Side-chain swaps in a minibinder against CopZ

Target, copper resistance protein CopZ: MRHRPVLGASVLAGALALAGCGAGDSPADLSVGTAYMPQPVSATMAAGFLTITNDGGTGDELTSVTSDAGEVTVHETVDGAMRQVDRLPIPAHGELALESGGNHLMFEKLKRQPKQGQTLSVELHFADSDPVTVEMPVKPATYRPGGGSAHSGHTGN

Starting binder, a helical design of 67 residues: MSKEAEEMIELLKKSVKDLPKETIMLFLEQLKKSGSDEKVLEELRKIEEEHGEEASFLKKQVKRVFQ

Modelled complex:
Amino acid sequence: MRHRPVLGASVLAGALALAGCGAGDSPADLSVGTAYMPQPVSATMAAGFLTITNDGGTGDELTSVTSDAGEVTVHETVDGAMRQVDRLPIPAHGELALESGGNHLMFEKLKRQPKQGQTLSVELHFADSDPVTVEMPVKPATYRPGGGSAHSGHTGN
Amino acid sequence: MSKEAEEMIELLKKSVKDLPKETIMLFLEQLKKSGSDEKVLEELRKIEEEHGEEASFLKKQVKRVFQ
Repeated sequence: MRHRPVLGASVLAGALALAGCGAGDSPADLSVGTAYMPQPVSATMAAGFLTITNDGGTGDELTSVTSDAGEVTVHETVDGAMRQVDRLPIPAHGELALESGGNHLMFEKLKRQPKQGQTLSVELHFADSDPVTVEMPVKPATYRPGGGSAHSGHTGN
Repeated sequence: MSKEAEEMIELLKKSVKDLPKETIMLFLEQLKKSGSDEKVLEELRKIEEEHGEEASFLKKQVKRVFQ
């Protein structure tokens, strides 16, 4: 007579497993910190850095960056060469760090040379979150986040 | 050399170990475009000698840009 419904159990179990995995997960919850630009000498090109923190239970992706100051692309540094990348993952309960020697922002066709004490505005675009506008302070060319004063001073200095 | 090129050389002299890698790469591309290769390379060689291993990334980049 009729066939046995053999597929239903495996499909339902698969769907329930996916629903179970998603049922407890909060949406991506992105915040941006440690944004800065080392002052360039050039009027046309600069690097920029920031960290995106995801406190949510769902991953996201950085898909593009825009600014009124110029054109912005996302890059990595590998073996002393810079290469543009299309998008970068932001893990659940994790972070995406854009830092020297790794992933970073590249500004091109800057309308004017950024000077320390100024601030540039950037807009970060994500696959699954609303855009975030970030103020990027221009810092001295040698600036390092965390102050770079982690060395201990001793008596006799 | 232009004033801009002199400023880049001065920052490299003072701060090569502290400059971000991306800044060093951009400086060298701009120094190459300045067209004063002989004088620029002389100054860069002095920086490499003064800083030793702290200038190892600079030395690699000089070869890449000015080869």

The site combined CopZ strand residues, including Ala46, Phe49, Met82, His104 and Met106, with loops around Val41, Gly80, Ser100 and Ala141. Binder helix 2 lay across it, flanked by helices 1 and 4. All structures and effects on binding described here were computed, and none was measured in a laboratory. Each step swapped binder residues in the template, the best design up to that point.

1. Leu26 to Ile changed a helix 2 residue that rested against target Met45, Ala46 and Met106. The swap improved predicted binding and entered the template. Ile26 kept Ala46 and Met106, so its branched shape may have suited this hydrophobic patch, although no added contact explained the gain.

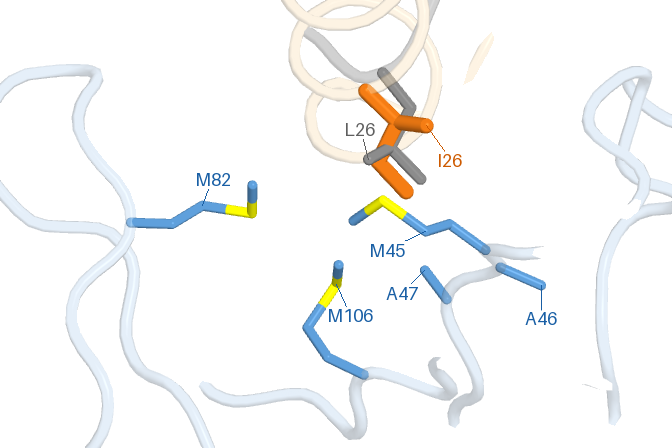
Leu26 to Ile near target Met45, Ala46 and Met106, with the old side chain gray, the new one orange and target residues blue. These views use one predicted model apiece and draw its polar contacts as dashes; only those that persist from model to model count as bonds in the text.

2. Leu19 to Asn altered a loop contact with target Ala141 and Thr142, and Met25 to Phe a helix 2 contact with target Met82. The predicted consequence for binding was a loss. Phe25 still met Met82, but Asn19 only grazed target Val41 and Thr142. Poorer hydrophobic packing was plausible, though neither swap was isolated.

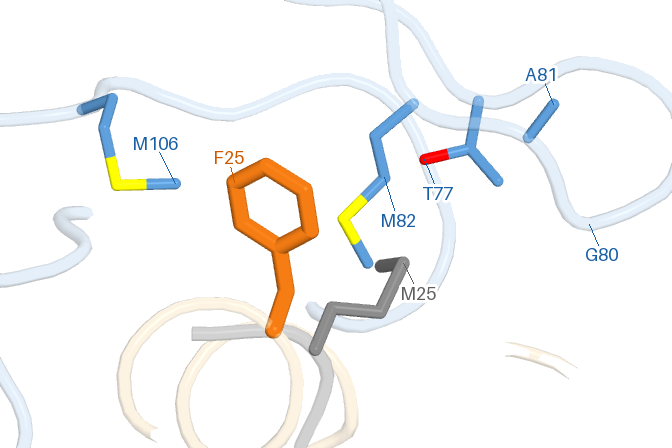
Met25 to Phe near target Met82 and Met106.

3. Glu7 to Lys and Lys60 to Glu reversed charges on helices 1 and 4. Glu7 had brushed target Val41, while Lys60 had no lasting partner. Swapping them left an about equally good binder in the prediction. Both positions stayed peripheral, which probably explained the tolerance.

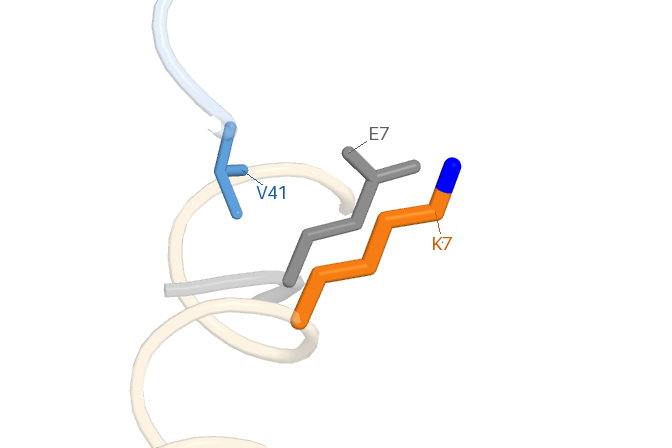
Glu7 to Lys beside target Val41.

4. Glu7 to Lys was then made alone, at the same glancing contact with target Val41. In this binder, the swap did not appreciably alter modelled binding. Lys7 now leaned against Val41, apparently to little benefit, and the template kept Glu7.

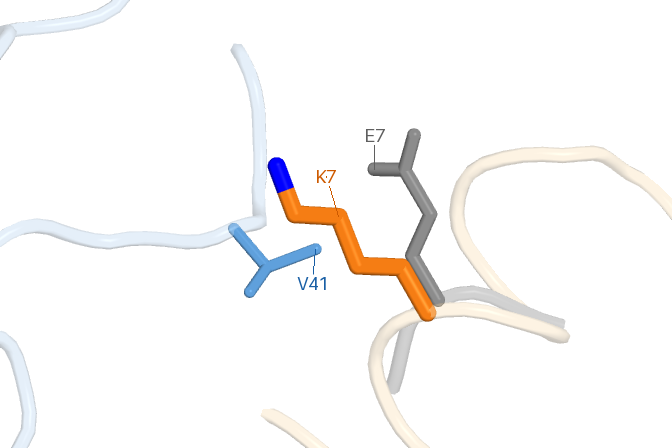
Glu7 to Lys, with target Val41 drawn.

5. Ile26 to Leu and Gln30 to Ile both fell in helix 2. Ile26 had contacted target Ala46 and Met106, and Gln30 had skimmed target Ser42, Thr44 and Met45. With both swaps in place, the binder was predicted to underperform the template badly. No reliable complex emerged. Since the starting design had docked with Leu26, suspicion fell on losing the polar side chain at position 30.

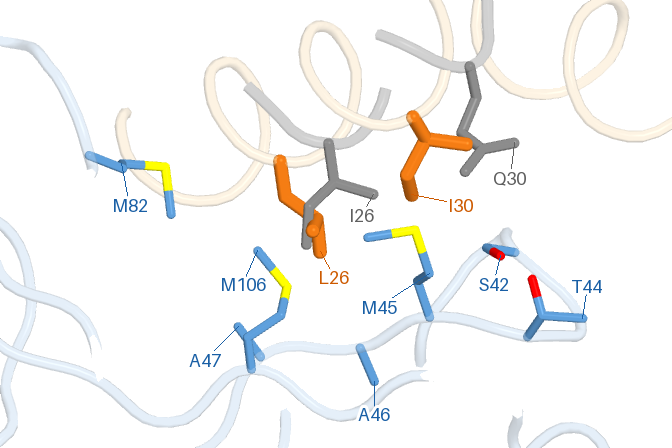
Ile26 to Leu and Gln30 to Ile near target Ser42, Met45, Ala46 and Met106.

6. Glu22 to Tyr replaced a helix 2 residue nestled among target Ala47, Phe49, Ser100 and His104, with hydrogen bonds to target Thr77, Ser100 and the Gly101 backbone. The swap greatly worsened predicted binding. The binder could not be placed with confidence, probably because a bulky ring could not reproduce the carboxylate's fit and bonds.

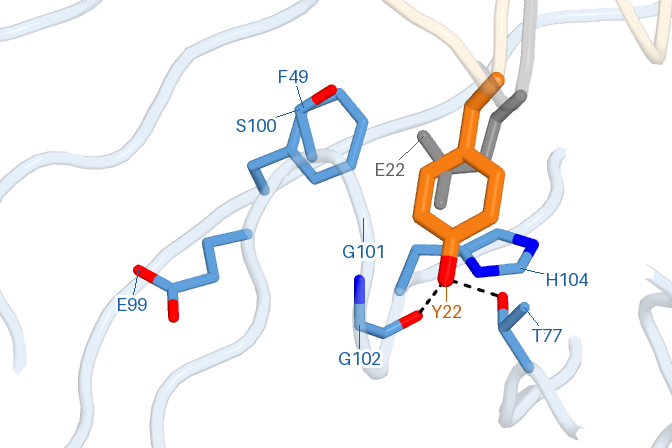
Glu22 to Tyr among target Phe49, Thr77, Ser100, Gly101 and His104.

7. Glu22 to Gln altered the same hydrogen-bonding residue, while Arg64 to Ala trimmed a helix 4 side chain that grazed target Gly80. The computed consequence was a large loss. The docking was uncertain, suggesting that even a similarly sized amide could not replace the carboxylate, although Ala64 may have contributed.

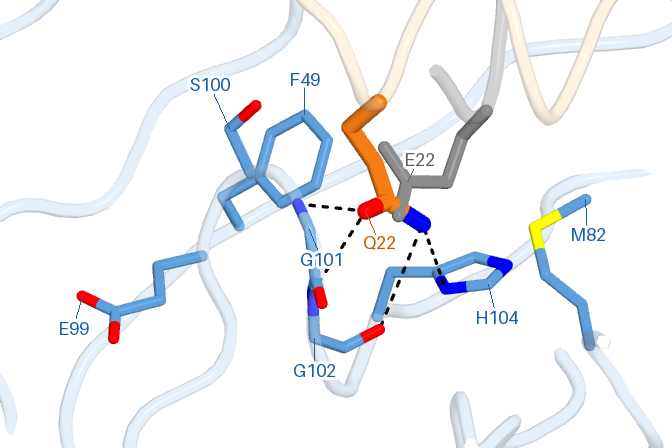
Glu22 to Gln among target Phe49, Ser100, Gly101 and His104.

8. Met8 to Phe changed a helix 1 contact with target Val41 and Ser42, and Gln30 to Glu a faint one with target Ser42, Thr44 and Met45. Swapping these in gave a far stronger predicted binder, which became the template. Phe8 lay against Val41, while Glu30 hydrogen-bonded to Ser42 and pressed on Met45. Binder Leu11 took over target Ala141 from binder Leu19, and binder Phe27 left Val41. The ring, the new hydrogen bond or both may have helped.

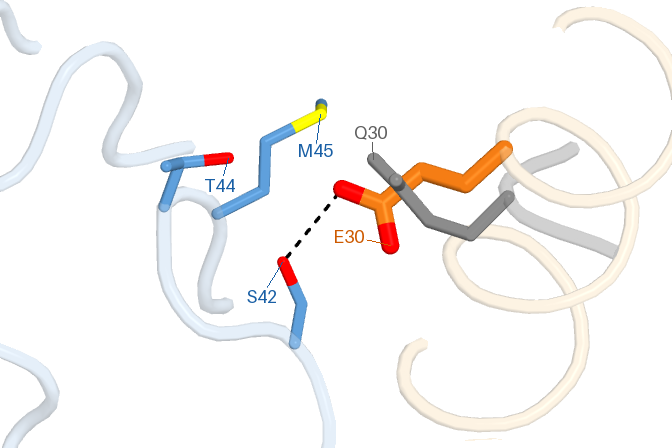
Gln30 to Glu near target Ser42, Thr44 and Met45.

9. Phe27 to Ile and Leu28 to Met changed helix 2 residues without steady target partners. In this binder, the pair left predicted binding about the same and was not kept. Ile27 reached target Val41, but binder Glu4 lost its hydrogen bond to the target Ala43 backbone, so gains and losses may have cancelled.

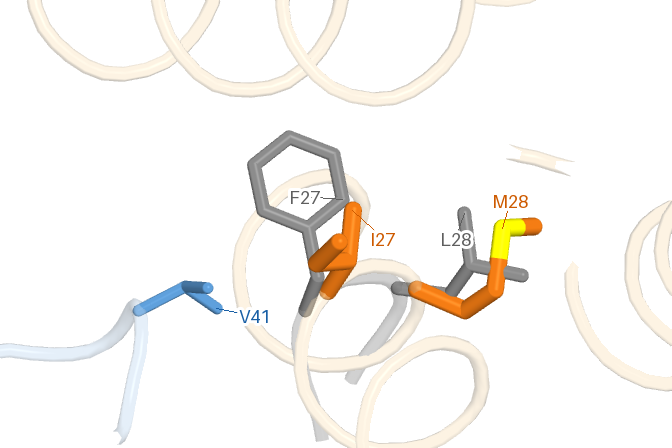
Phe27 to Ile and Leu28 to Met, with target Val41.

10. Phe8 to Gln and Met25 to Tyr replaced residues lying on target Val41 and Met82, respectively. With these in place, modelled binding fell far below the template's. Tyr25 reached target Met82 and Met106, but Gln8 hardly met Val41, and binder Glu4 and Leu11 lost their holds on target Ala43 and Ala141. Helix 1 may have loosened, though a cost from Tyr25 remained possible.

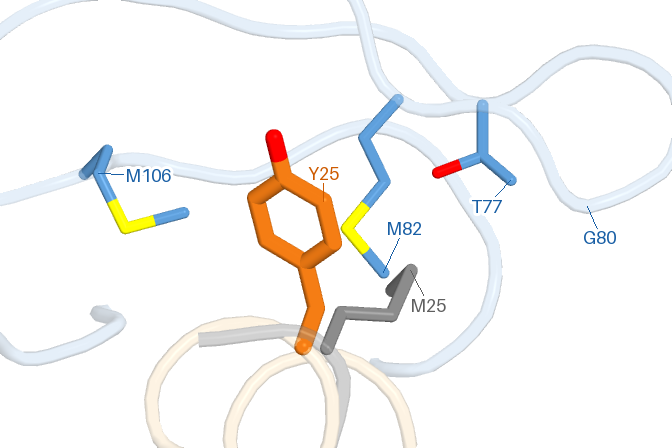
Met25 to Tyr near target Met82 and Met106.

11. Glu4 to Val removed a helix 1 side chain that touched target Ser42 and bonded to the Ala43 backbone, and Glu22 to Pro removed the partner of target Ser100 and Gly101. Together they sharply worsened predicted binding. No dependable pose remained. Neither new side chain could make those hydrogen bonds, and proline may also have disturbed helix 2.

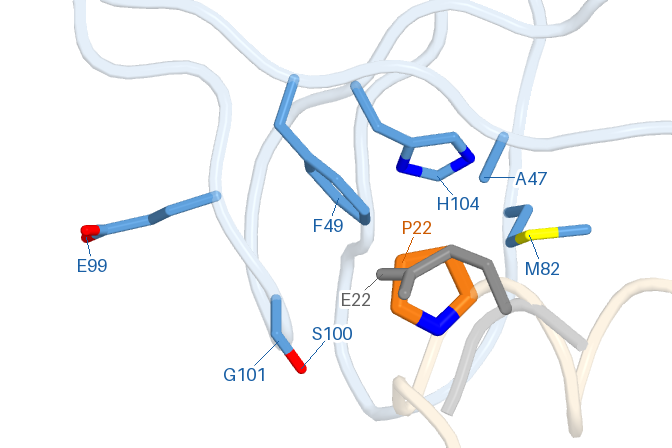
Glu22 to Pro among target Ala47, Phe49, Ser100 and His104.

12. Glu30 to Ile came with Ser34 to Ala in helix 2. Glu30 had engaged target Ser42 and Met45, whereas Ser34 had no stable contact. The expected effect on binding was a loss. Ile30 retained Met45 but could not hydrogen-bond to Ser42, the likeliest cause.

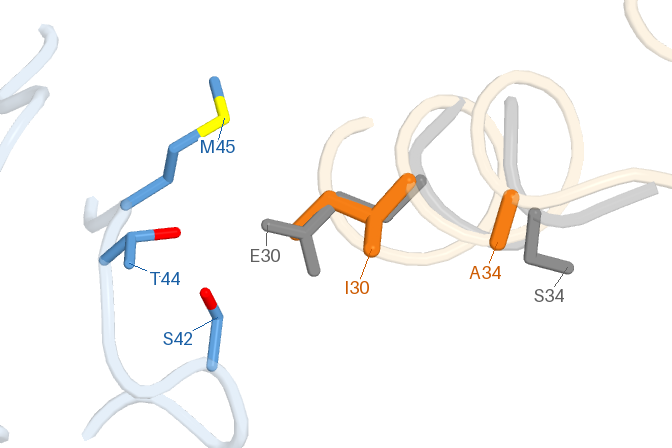
Glu30 to Ile and Ser34 to Ala, with target Ser42, Thr44 and Met45.

13. Leu11 to Ile reshaped the helix 1 residue resting on target Ala141. Swapping it in left a weaker predicted binder. Ile11 lost Ala141 and merely brushed target Val41 and Thr142, suggesting that shape mattered beyond hydrophobicity.

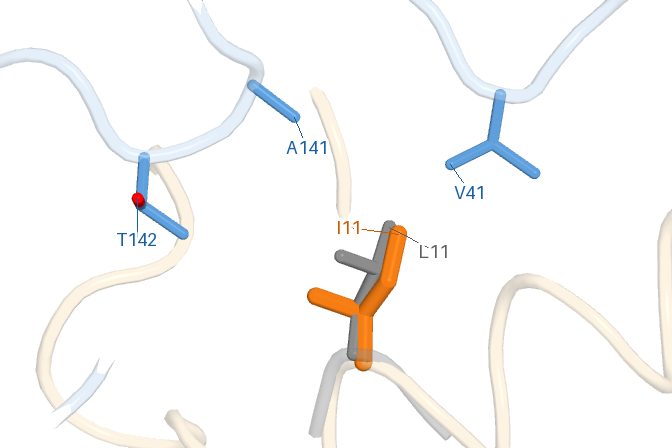
Leu11 to Ile near target Val41, Ala141 and Thr142.

14. Lys21 to Thr was paired with Glu30 to Tyr in helix 2. Lys21 had touched target Gly101 and bonded through its backbone to target Ser100, and Glu30 had held target Ser42 and Met45. In this binder, the pair greatly reduced computed binding. Thr21 kept only faint contact, and Tyr30 met Met45 without the Ser42 bond, so either lost hydrogen bond could have mattered.

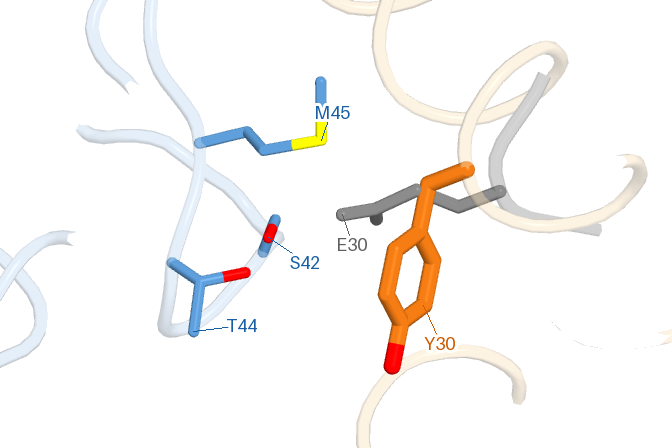
Glu30 to Tyr near target Ser42, Thr44 and Met45.

15. Leu11 to Met put an unbranched chain at the contact with target Ala141. With it in place, the binder underperformed the template in the prediction. Met11 settled on target Val41 instead, perhaps fitting less snugly than leucine.

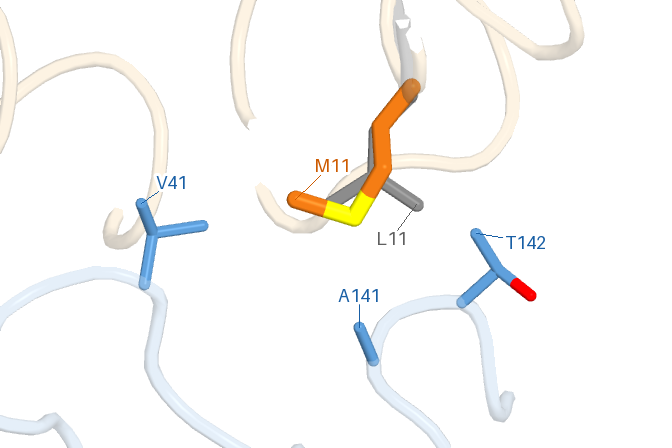
Leu11 to Met near target Val41, Ala141 and Thr142.

16. Glu7 to Asp shortened a side chain that skimmed target Gln39 and Val41, and Leu11 to Phe enlarged the partner of target Ala141. The pair made predicted binding far worse. Asp7 lost touch, while Phe11 still reached Ala141. The ring may have fitted poorly, but the contacts did not explain so large a drop.

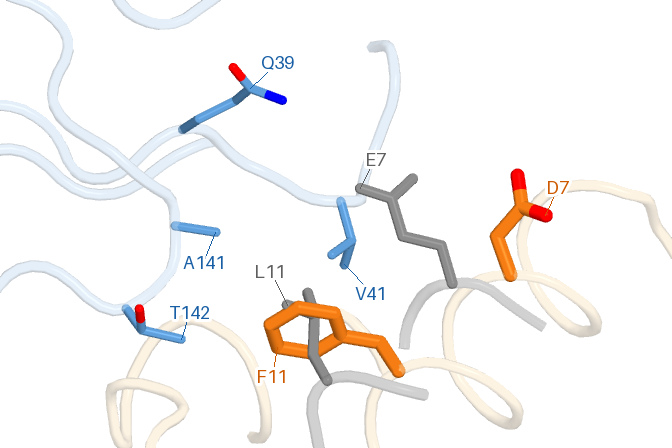
Leu11 to Phe and Glu7 to Asp near target Gln39, Val41 and Ala141.

17. Leu11 to Met, at the target Ala141 contact, was combined with Gln61 to Tyr in helix 4, where Gln61 had hydrogen-bonded to the target Gly80 backbone. The modelled consequence was a large loss. Met11 touched target Val41 and Ala141, Tyr61 lay on Gly80 without the bond, and binder Glu4 lost its bond to target Ala43. The steeper fall than with Met11 alone suggested that Gln61's hydrogen bond was useful.

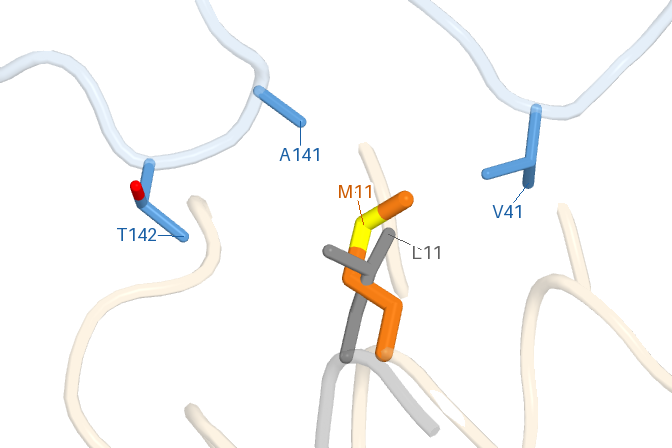
Leu11 to Met, with target Val41, Ala141 and Thr142 drawn.

18. Glu54 to Asp shortened a helix 4 residue with no persistent target contact. Swapping it in left predicted binding about equal, and the template stood. Asp54 also stayed clear of the target and kept the charge, probably explaining the result.

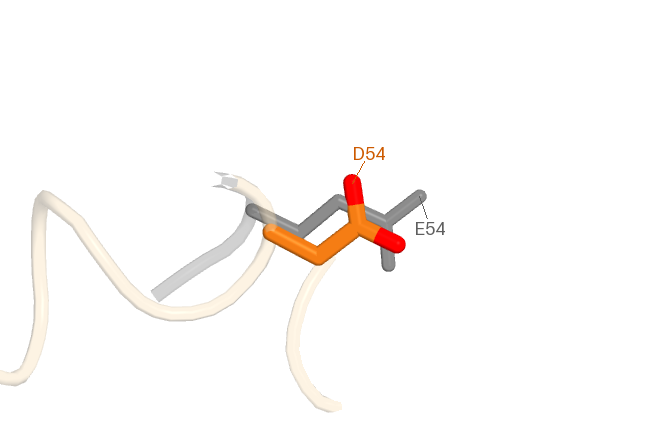
Glu54 to Asp, with no target residue near enough to draw.

The best design came from step 8 and carried Met8 to Phe, Leu26 to Ile and Gln30 to Glu. It was predicted to bind far better than the start, with a confidently modelled interface.

Final binder: MSKEAEEFIELLKKSVKDLPKETIMIFLEELKKSGSDEKVLEELRKIEEEHGEEASFLKKQVKRVFQ

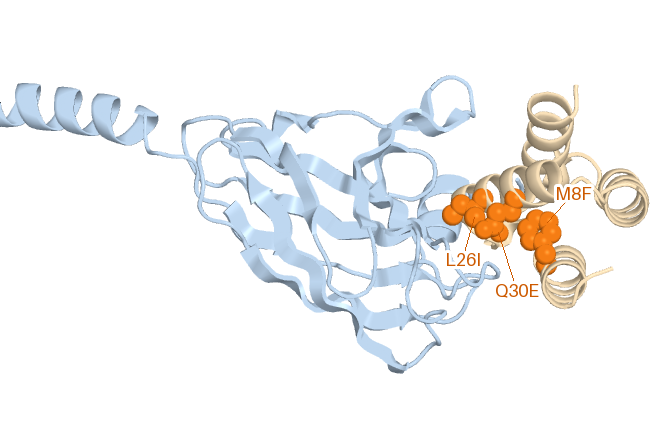
The final complex, with the target pale blue, the binder pale orange and side chains changed from the start as orange spheres.

The predictions favored glutamate at binder position 22, hydrogen-bonded to target Ser100 and Gly101; every design without it lost a reliable pose. They also favored hydrophobic side chains of particular shapes: Ile26 on target Met45, Ala46 and Met106, and Leu11 on target Ala141. Phe8 on target Val41 and Glu30 bonded to target Ser42 were favored as a pair. Evidence from combined swaps supported keeping Met25 on target Met82, along with the hydrogen bonds from binder Glu4, the Lys21 backbone and Gln61 to target Ala43, Ser100 and Gly80, respectively.

The predictions argued against isoleucine or methionine at binder position 11 and, less cleanly, against aromatic rings at 11, 25 or 61, polar residues at 8 or 19, and isoleucine or tyrosine at 30. Charge reversals at 7 and 60 and the swaps tried at 27, 28 and 54 offered no clear predicted gain.